Scientist: A tryptophan on a helix stands out at this site on YdeE, a predicted transcriptional regulator from Aneurinibacillus. The binder is a nanobody, numbered sequentially along its chain rather than by an antibody scheme.

The target, possibly a single domain, is: MIDPRIITSNEMNVIGVATQTTNQREAEGNGEIPKLWGRFATEQIDKDIPNKQRENQILSVYTDYENGVHGKYSYIIGSQVSNFSNVPDGMVAKRIPHSTYAVFTSNKGDISTVVPEAWAFIWSWFQESDMERAFTYDFELYDERSLDRNNAEVDIYIAIK

The starting nanobody is: QVQLVESGGGSVQAGGSLRLSCAASGTISIIEQMGWFRQAPGKEREGVAALNTESGSTYYADSVKGRFTVSLDNAKNTVYLQMNSLKPEDTALYYCAAAKGFWPWLLKPKAYNYWGQGTQVTVSA

Modelled complex:
């Protein structure tokens, strides 16, 4: 993987389904993130999100950090939307503020391999960098580059101070 | 590594039934998503049914809803496709597929890591 790009992004509106978890819970098996992806896929949640800005784009959002990488956080799977009209029952609406990000592009490969490897690289990179994570909103962007899960490339946006 | 072996294909008259099996072996504990696909000669491979191996939740293509049922036998690590009220247009080579983790496009071949070699289903008028 290569060094990140620094990007300032405008406010984004996201509607999706959410859960709360910890990195420890996810590491122990029976984590909440795979359950939410399973629900998102099987219930076809993507088709129920109103007001989408793009039809071929999914965001997974990490936010509400209680203690950085060590505490609880909220995890949301959804889409970028133009407004919050008609949010379905059981979904959440989140406004991601204007922010500056370090944007990391994963290696190209199987999603279940390259995304975890990208996160491992990100954690190591910040330990050796002068940049500090903000722990406000971080997200993975799934677009046309990730439609083939066996040969996917995913951008990971890490909010920085 | 995961191996998938389909069986149960054959010839049947329209209105009949068949049950396909997909036996999984290897490092199957990592498999969270299973699917059934089919391919008729000269056609693209299309998704038929999908199953979440943890929750048991299922999803079906519109063309087979109410006629086909996918199920899992955890003790045998085998996924089944019960096909009822078969029609000539169901004639195809049927494939079992599996994935590590979930991908939202359940009926797209690109959502799956592992594939069987297929079993032929032929439905005569």

How should I read each step?

Colleague: As a comparison with the parent, the best design so far. All structures and outcomes are computed predictions, so real binding may differ.

Scientist: What does S57Y do in the binder's CDR2?

Colleague: S57 rests against the target's T42. With tyrosine, the modelled interaction gets far weaker. The variant cannot be placed reliably, perhaps because the ring is too bulky for that spot. Serine stays.

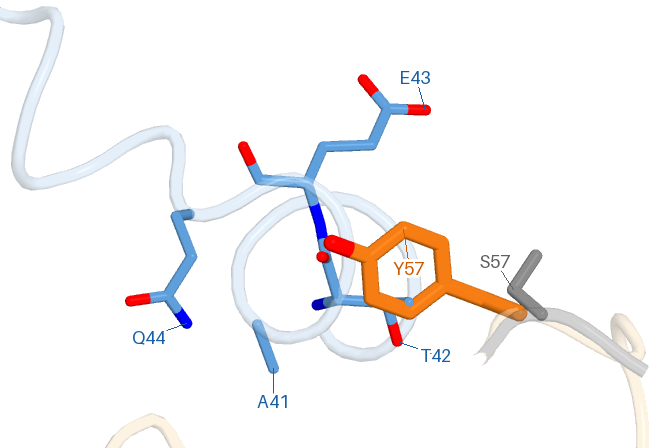
S57Y overlaid on the parent's pose near target A41, T42 and Q44, with the old side chain gray, the new orange and target residues blue. The close-ups each come from a single predicted structure, whose polar contacts are dashed; some don't hold up in repeat predictions, and the text doesn't count them.

Scientist: And Y59L, also in CDR2?

Colleague: Y59 lies against target Q44. Leucine is expected to help, and it joins the parent. It keeps that contact, so a smaller aliphatic side chain may simply fit better there.

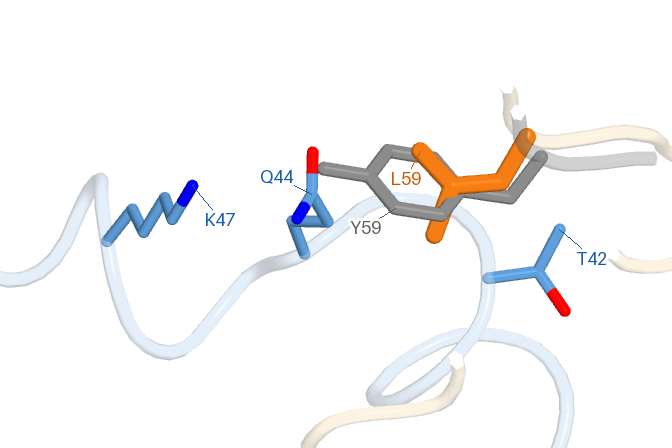
Y59L beside target T42, Q44 and K47.

Scientist: What about I28T in CDR1 with W105R in CDR3?

Colleague: I28 has no lasting target contact, while W105 leans on the target's I58 and L147. Predicted affinity is higher, and both mutations carry forward. T28 also lacks a partner, and R105 only grazes target N56 and L147. The contacts don't explain the gain, and this step cannot credit either mutation alone.

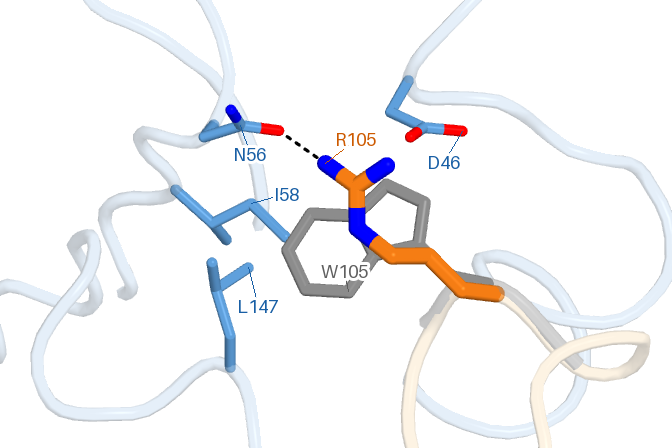
W105R among target D46, N56, I58 and L147.

Scientist: Suppose E32K in CDR1 comes with the reversal R105W.

Colleague: E32 brushes target P34, and R105 has those faint contacts with N56 and L147. Predicted affinity is about level, so the parent stands. K32 has no stable contact. W105 regains target I58 and L147 and hydrogen-bonds to D46, while binder G101 gains a backbone hydrogen bond to target R149. The mutations could both be neutral, or they could cancel.

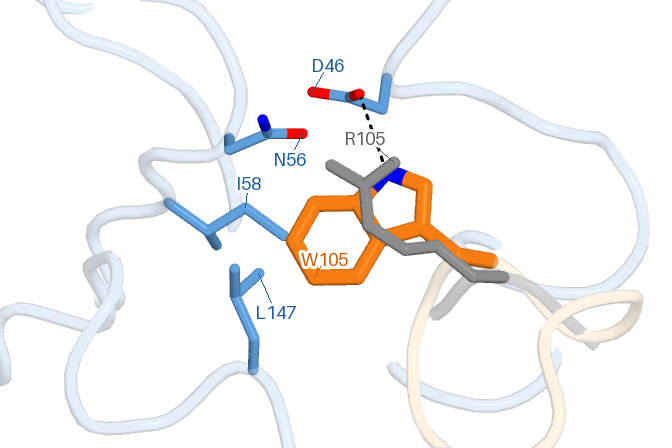
R105W with target D46, N56, I58 and L147.

Scientist: How about N52I in CDR2 plus F102Y in CDR3?

Colleague: N52 skims the target's G38 and T42, and F102 sits on G38 and the helix tryptophan, W37. The modelled interface deteriorates sharply, and neither mutation is kept. No dependable pose emerges, so I can't say which is responsible.

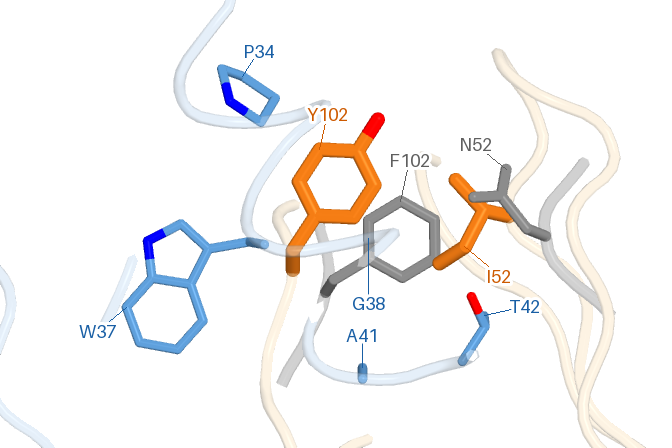
N52I and F102Y near target P34, W37, G38 and T42.

Scientist: And N52V alone?

Colleague: It replaces that same light touch on G38 and T42, and is expected to make a much weaker binder. Valine presses on target T42, but the position may need asparagine's polarity or shape. N52 remains.

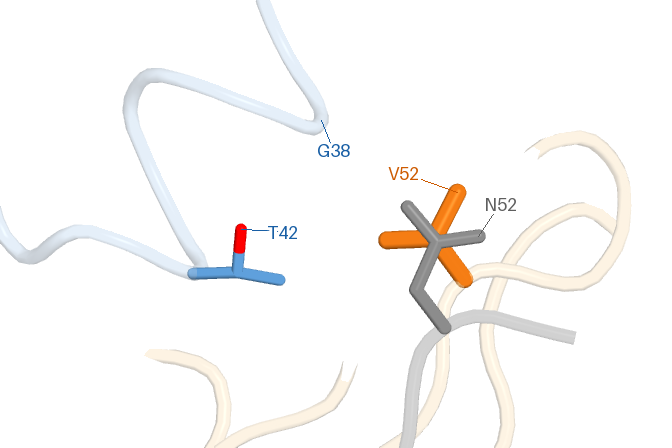
N52V beside target G38 and T42.

Scientist: What happens with G101W and K110R in CDR3?

Colleague: G101 just reaches target R149. K110 lies along target D148 and shares a backbone-to-backbone hydrogen bond with R149. The pair is expected to hurt and is dropped. W101 meets target I111, S112 and P116 and makes a backbone hydrogen bond to R149, while R110 keeps lysine's contacts and adds L147. Those additions don't explain the loss, though replacing a flexible glycine with a large ring might strain the loop.

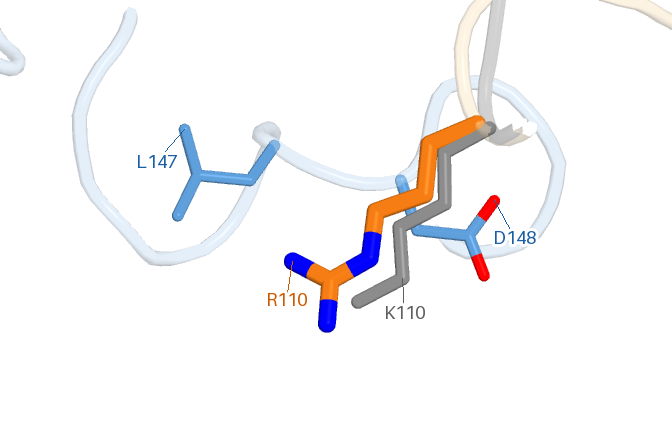
K110R next to target L147 and D148.

Scientist: What about G101Q by itself?

Colleague: Against glycine, with its slight R149 contact, the modelled interaction is essentially unchanged, so G101 stays. Glutamine touches target S112 and gains a backbone hydrogen bond to R149, but binder K100 loses its own bond to R149. That may be an even trade.

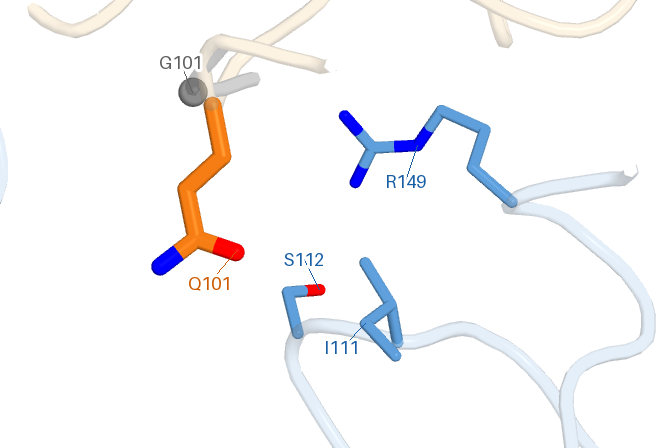
G101Q near target I111, S112 and R149.

Scientist: And changing the CDR3 aromatics together, F102L and W103F?

Colleague: F102 covers target W37 and G38. W103 nestles among target I111, Y142, S146 and R149, hydrogen-bonding to the S146 backbone. Predicted affinity is lower, and the parent is retained. L102 keeps the same partners. F103 touches I111, L147 and R149 but loses Y142 and S146, although binder G101 gains a backbone bond to R149. Losing tryptophan's larger ring and its NH donor is a plausible cause, but leucine could contribute.

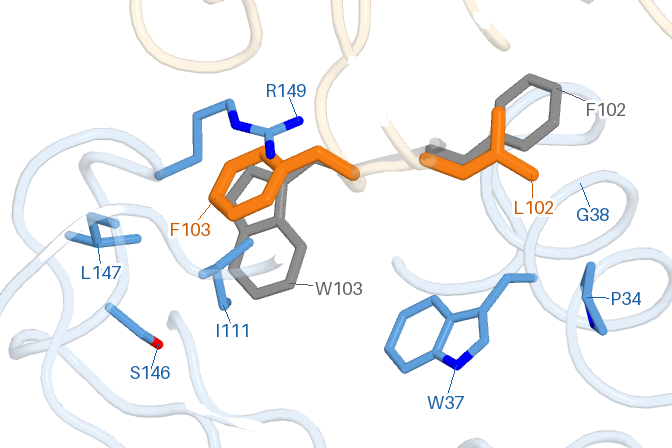
F102L and W103F with target W37, G38, I111, S146, L147 and R149.

Scientist: What does the reversal L59Y do alongside A111G in CDR3?

Colleague: L59 contacts target Q44, and A111 lightly meets R149. The modelled interaction becomes much weaker, so both are discarded. Y59 keeps Q44 and hydrogen-bonds to target K47, and G111 still grazes R149, but binder L106 loses target T42. Glycine may loosen CDR3, though its effect isn't isolated.

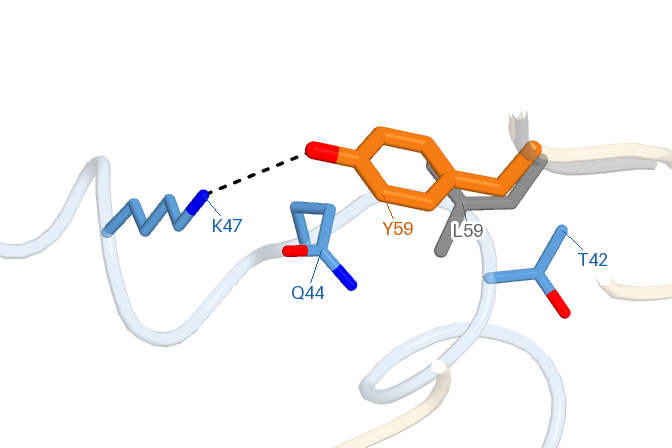
L59Y beside target T42, Q44 and K47.

Scientist: What if E32K comes alone?

Colleague: E32 has only its glancing contact with target P34. The modelled interface improves greatly, and this becomes the parent. K32 finds no steady partner, but binder R105 now settles against target L147. The target sequence is acidic overall, so swapping a negative charge for a positive one may help at a distance. Since E32K with R105W only breaks even, arginine also appears preferable at 105, at least alongside K32.

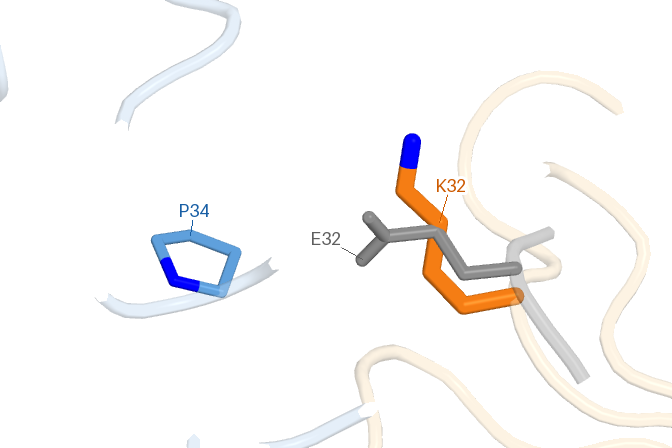
E32K near target P34.

Scientist: And L59Y alone on this parent?

Colleague: L59 still rests on target Q44. The variant is expected to be a weaker binder, so leucine stays. Tyrosine touches Q44 too, leaving the cause unclear, but the result agrees with the earlier Y59L step.

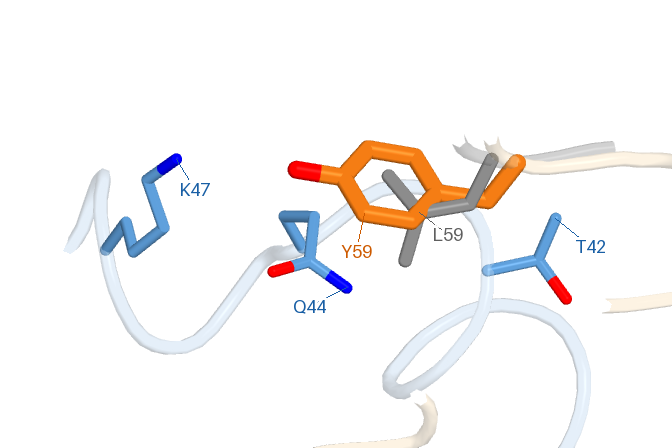
L59Y with target T42, Q44 and K47.

Scientist: How do K100Y and A111Q fare in CDR3?

Colleague: K100 forms a salt bridge with target D110 and backbone hydrogen bonds to S112 and R149, while A111 hardly reaches R149. Predicted affinity is far lower, and neither carries forward. The variant's placement is uncertain. Tyrosine cannot supply the salt bridge, a likely cost, but glutamine might also crowd the loop.

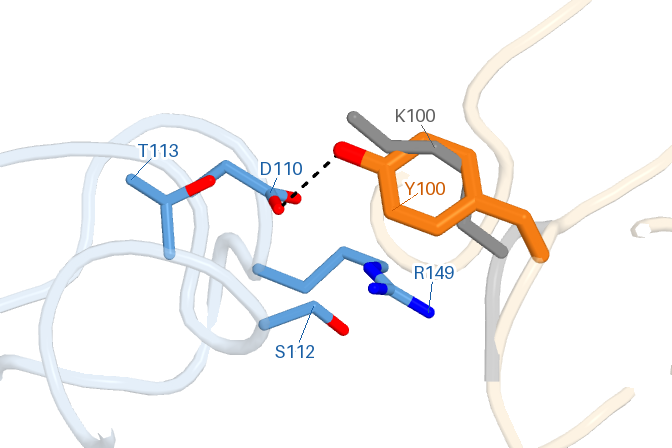
K100Y near target D110, S112, T113 and R149.

Scientist: What about L59Y combined with F102Y?

Colleague: L59 meets target Q44, and F102 now spans target P34, W37 and G38. The modelled interface deteriorates, leaving the parent in place. Both tyrosines keep those partners, but binder R105 loses target L147. L59Y alone brings a similar setback, so the extra hydroxyl at 102 can't be clearly blamed.

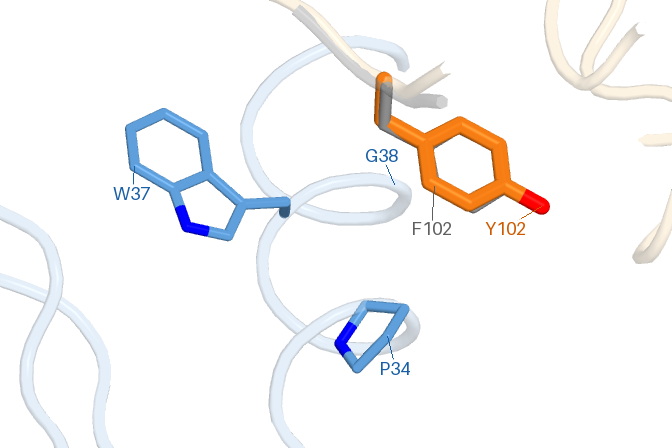
F102Y against target P34, W37 and G38.

Scientist: And N52F in CDR2?

Colleague: N52 still only skims target G38 and T42. Phenylalanine is expected to hurt badly and isn't kept. It lies more firmly on both, while binder R105 trades target L147 for a salt bridge with D46. Every variant with a hydrophobic residue at 52 fares poorly, though isoleucine is not isolated. Asparagine may support the shape of CDR2 or suit a partly solvated spot.

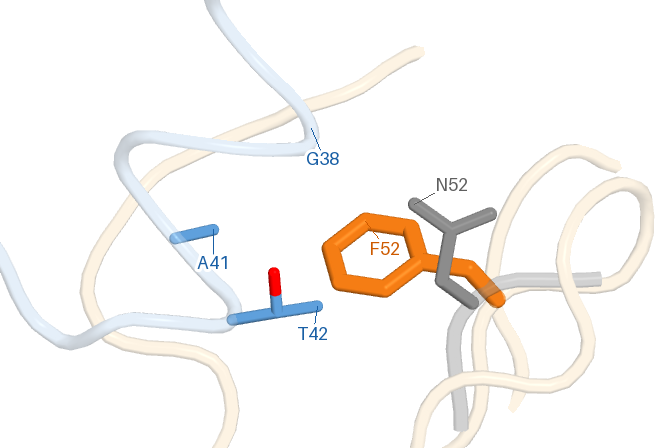
N52F beside target G38, A41 and T42.

Scientist: Which design is best overall?

Colleague: The one carrying I28T, E32K, Y59L and W105R. It is expected to be a far stronger binder than the start, and its interface is predicted with confidence.

Its sequence is: QVQLVESGGGSVQAGGSLRLSCAASGTTSIIKQMGWFRQAPGKEREGVAALNTESGSTLYADSVKGRFTVSLDNAKNTVYLQMNSLKPEDTALYYCAAAKGFWPRLLKPKAYNYWGQGTQVTVSA

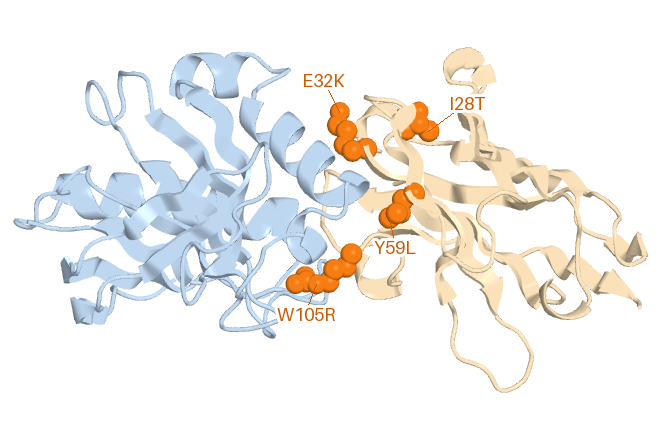
The final complex, with the target pale blue, the binder pale orange and side chains that differ from the start as orange spheres.

Scientist: So what does this target want from a binder?

Colleague: The predictions favor an interface carried by CDR3, with a hydrophobic center around target W37. Binder F102 covers P34, W37 and G38, W103 spans W37, I111, Y142, S146 and R149, and P104 meets W37, F40 and I58. Nearby, binder L106 rests on target A41, though neither P104 nor L106 is varied in these steps.

Beside that center is a polar network. Binder K100 offers a positive charge to target D110, K110 and Y112 make backbone hydrogen bonds to target R149 and N150 respectively, and N113 hydrogen-bonds to target D110 and N150. Elsewhere on the binder, the predictions favor a small serine at 57, asparagine at 52, leucine over tyrosine at 59, lysine at 32 and probably arginine at 105.

They argue against hydrophobic residues at 52, a bulky ring at 57, and shrinking both CDR3 aromatics together. Replacing K100 or A111, or putting tryptophan at 101, looks risky, though that evidence comes only from paired mutations. Avoid choosing by added contacts alone: several variants gain them while predicted affinity falls, and the largest predicted gain comes from a lysine with no steady target contact.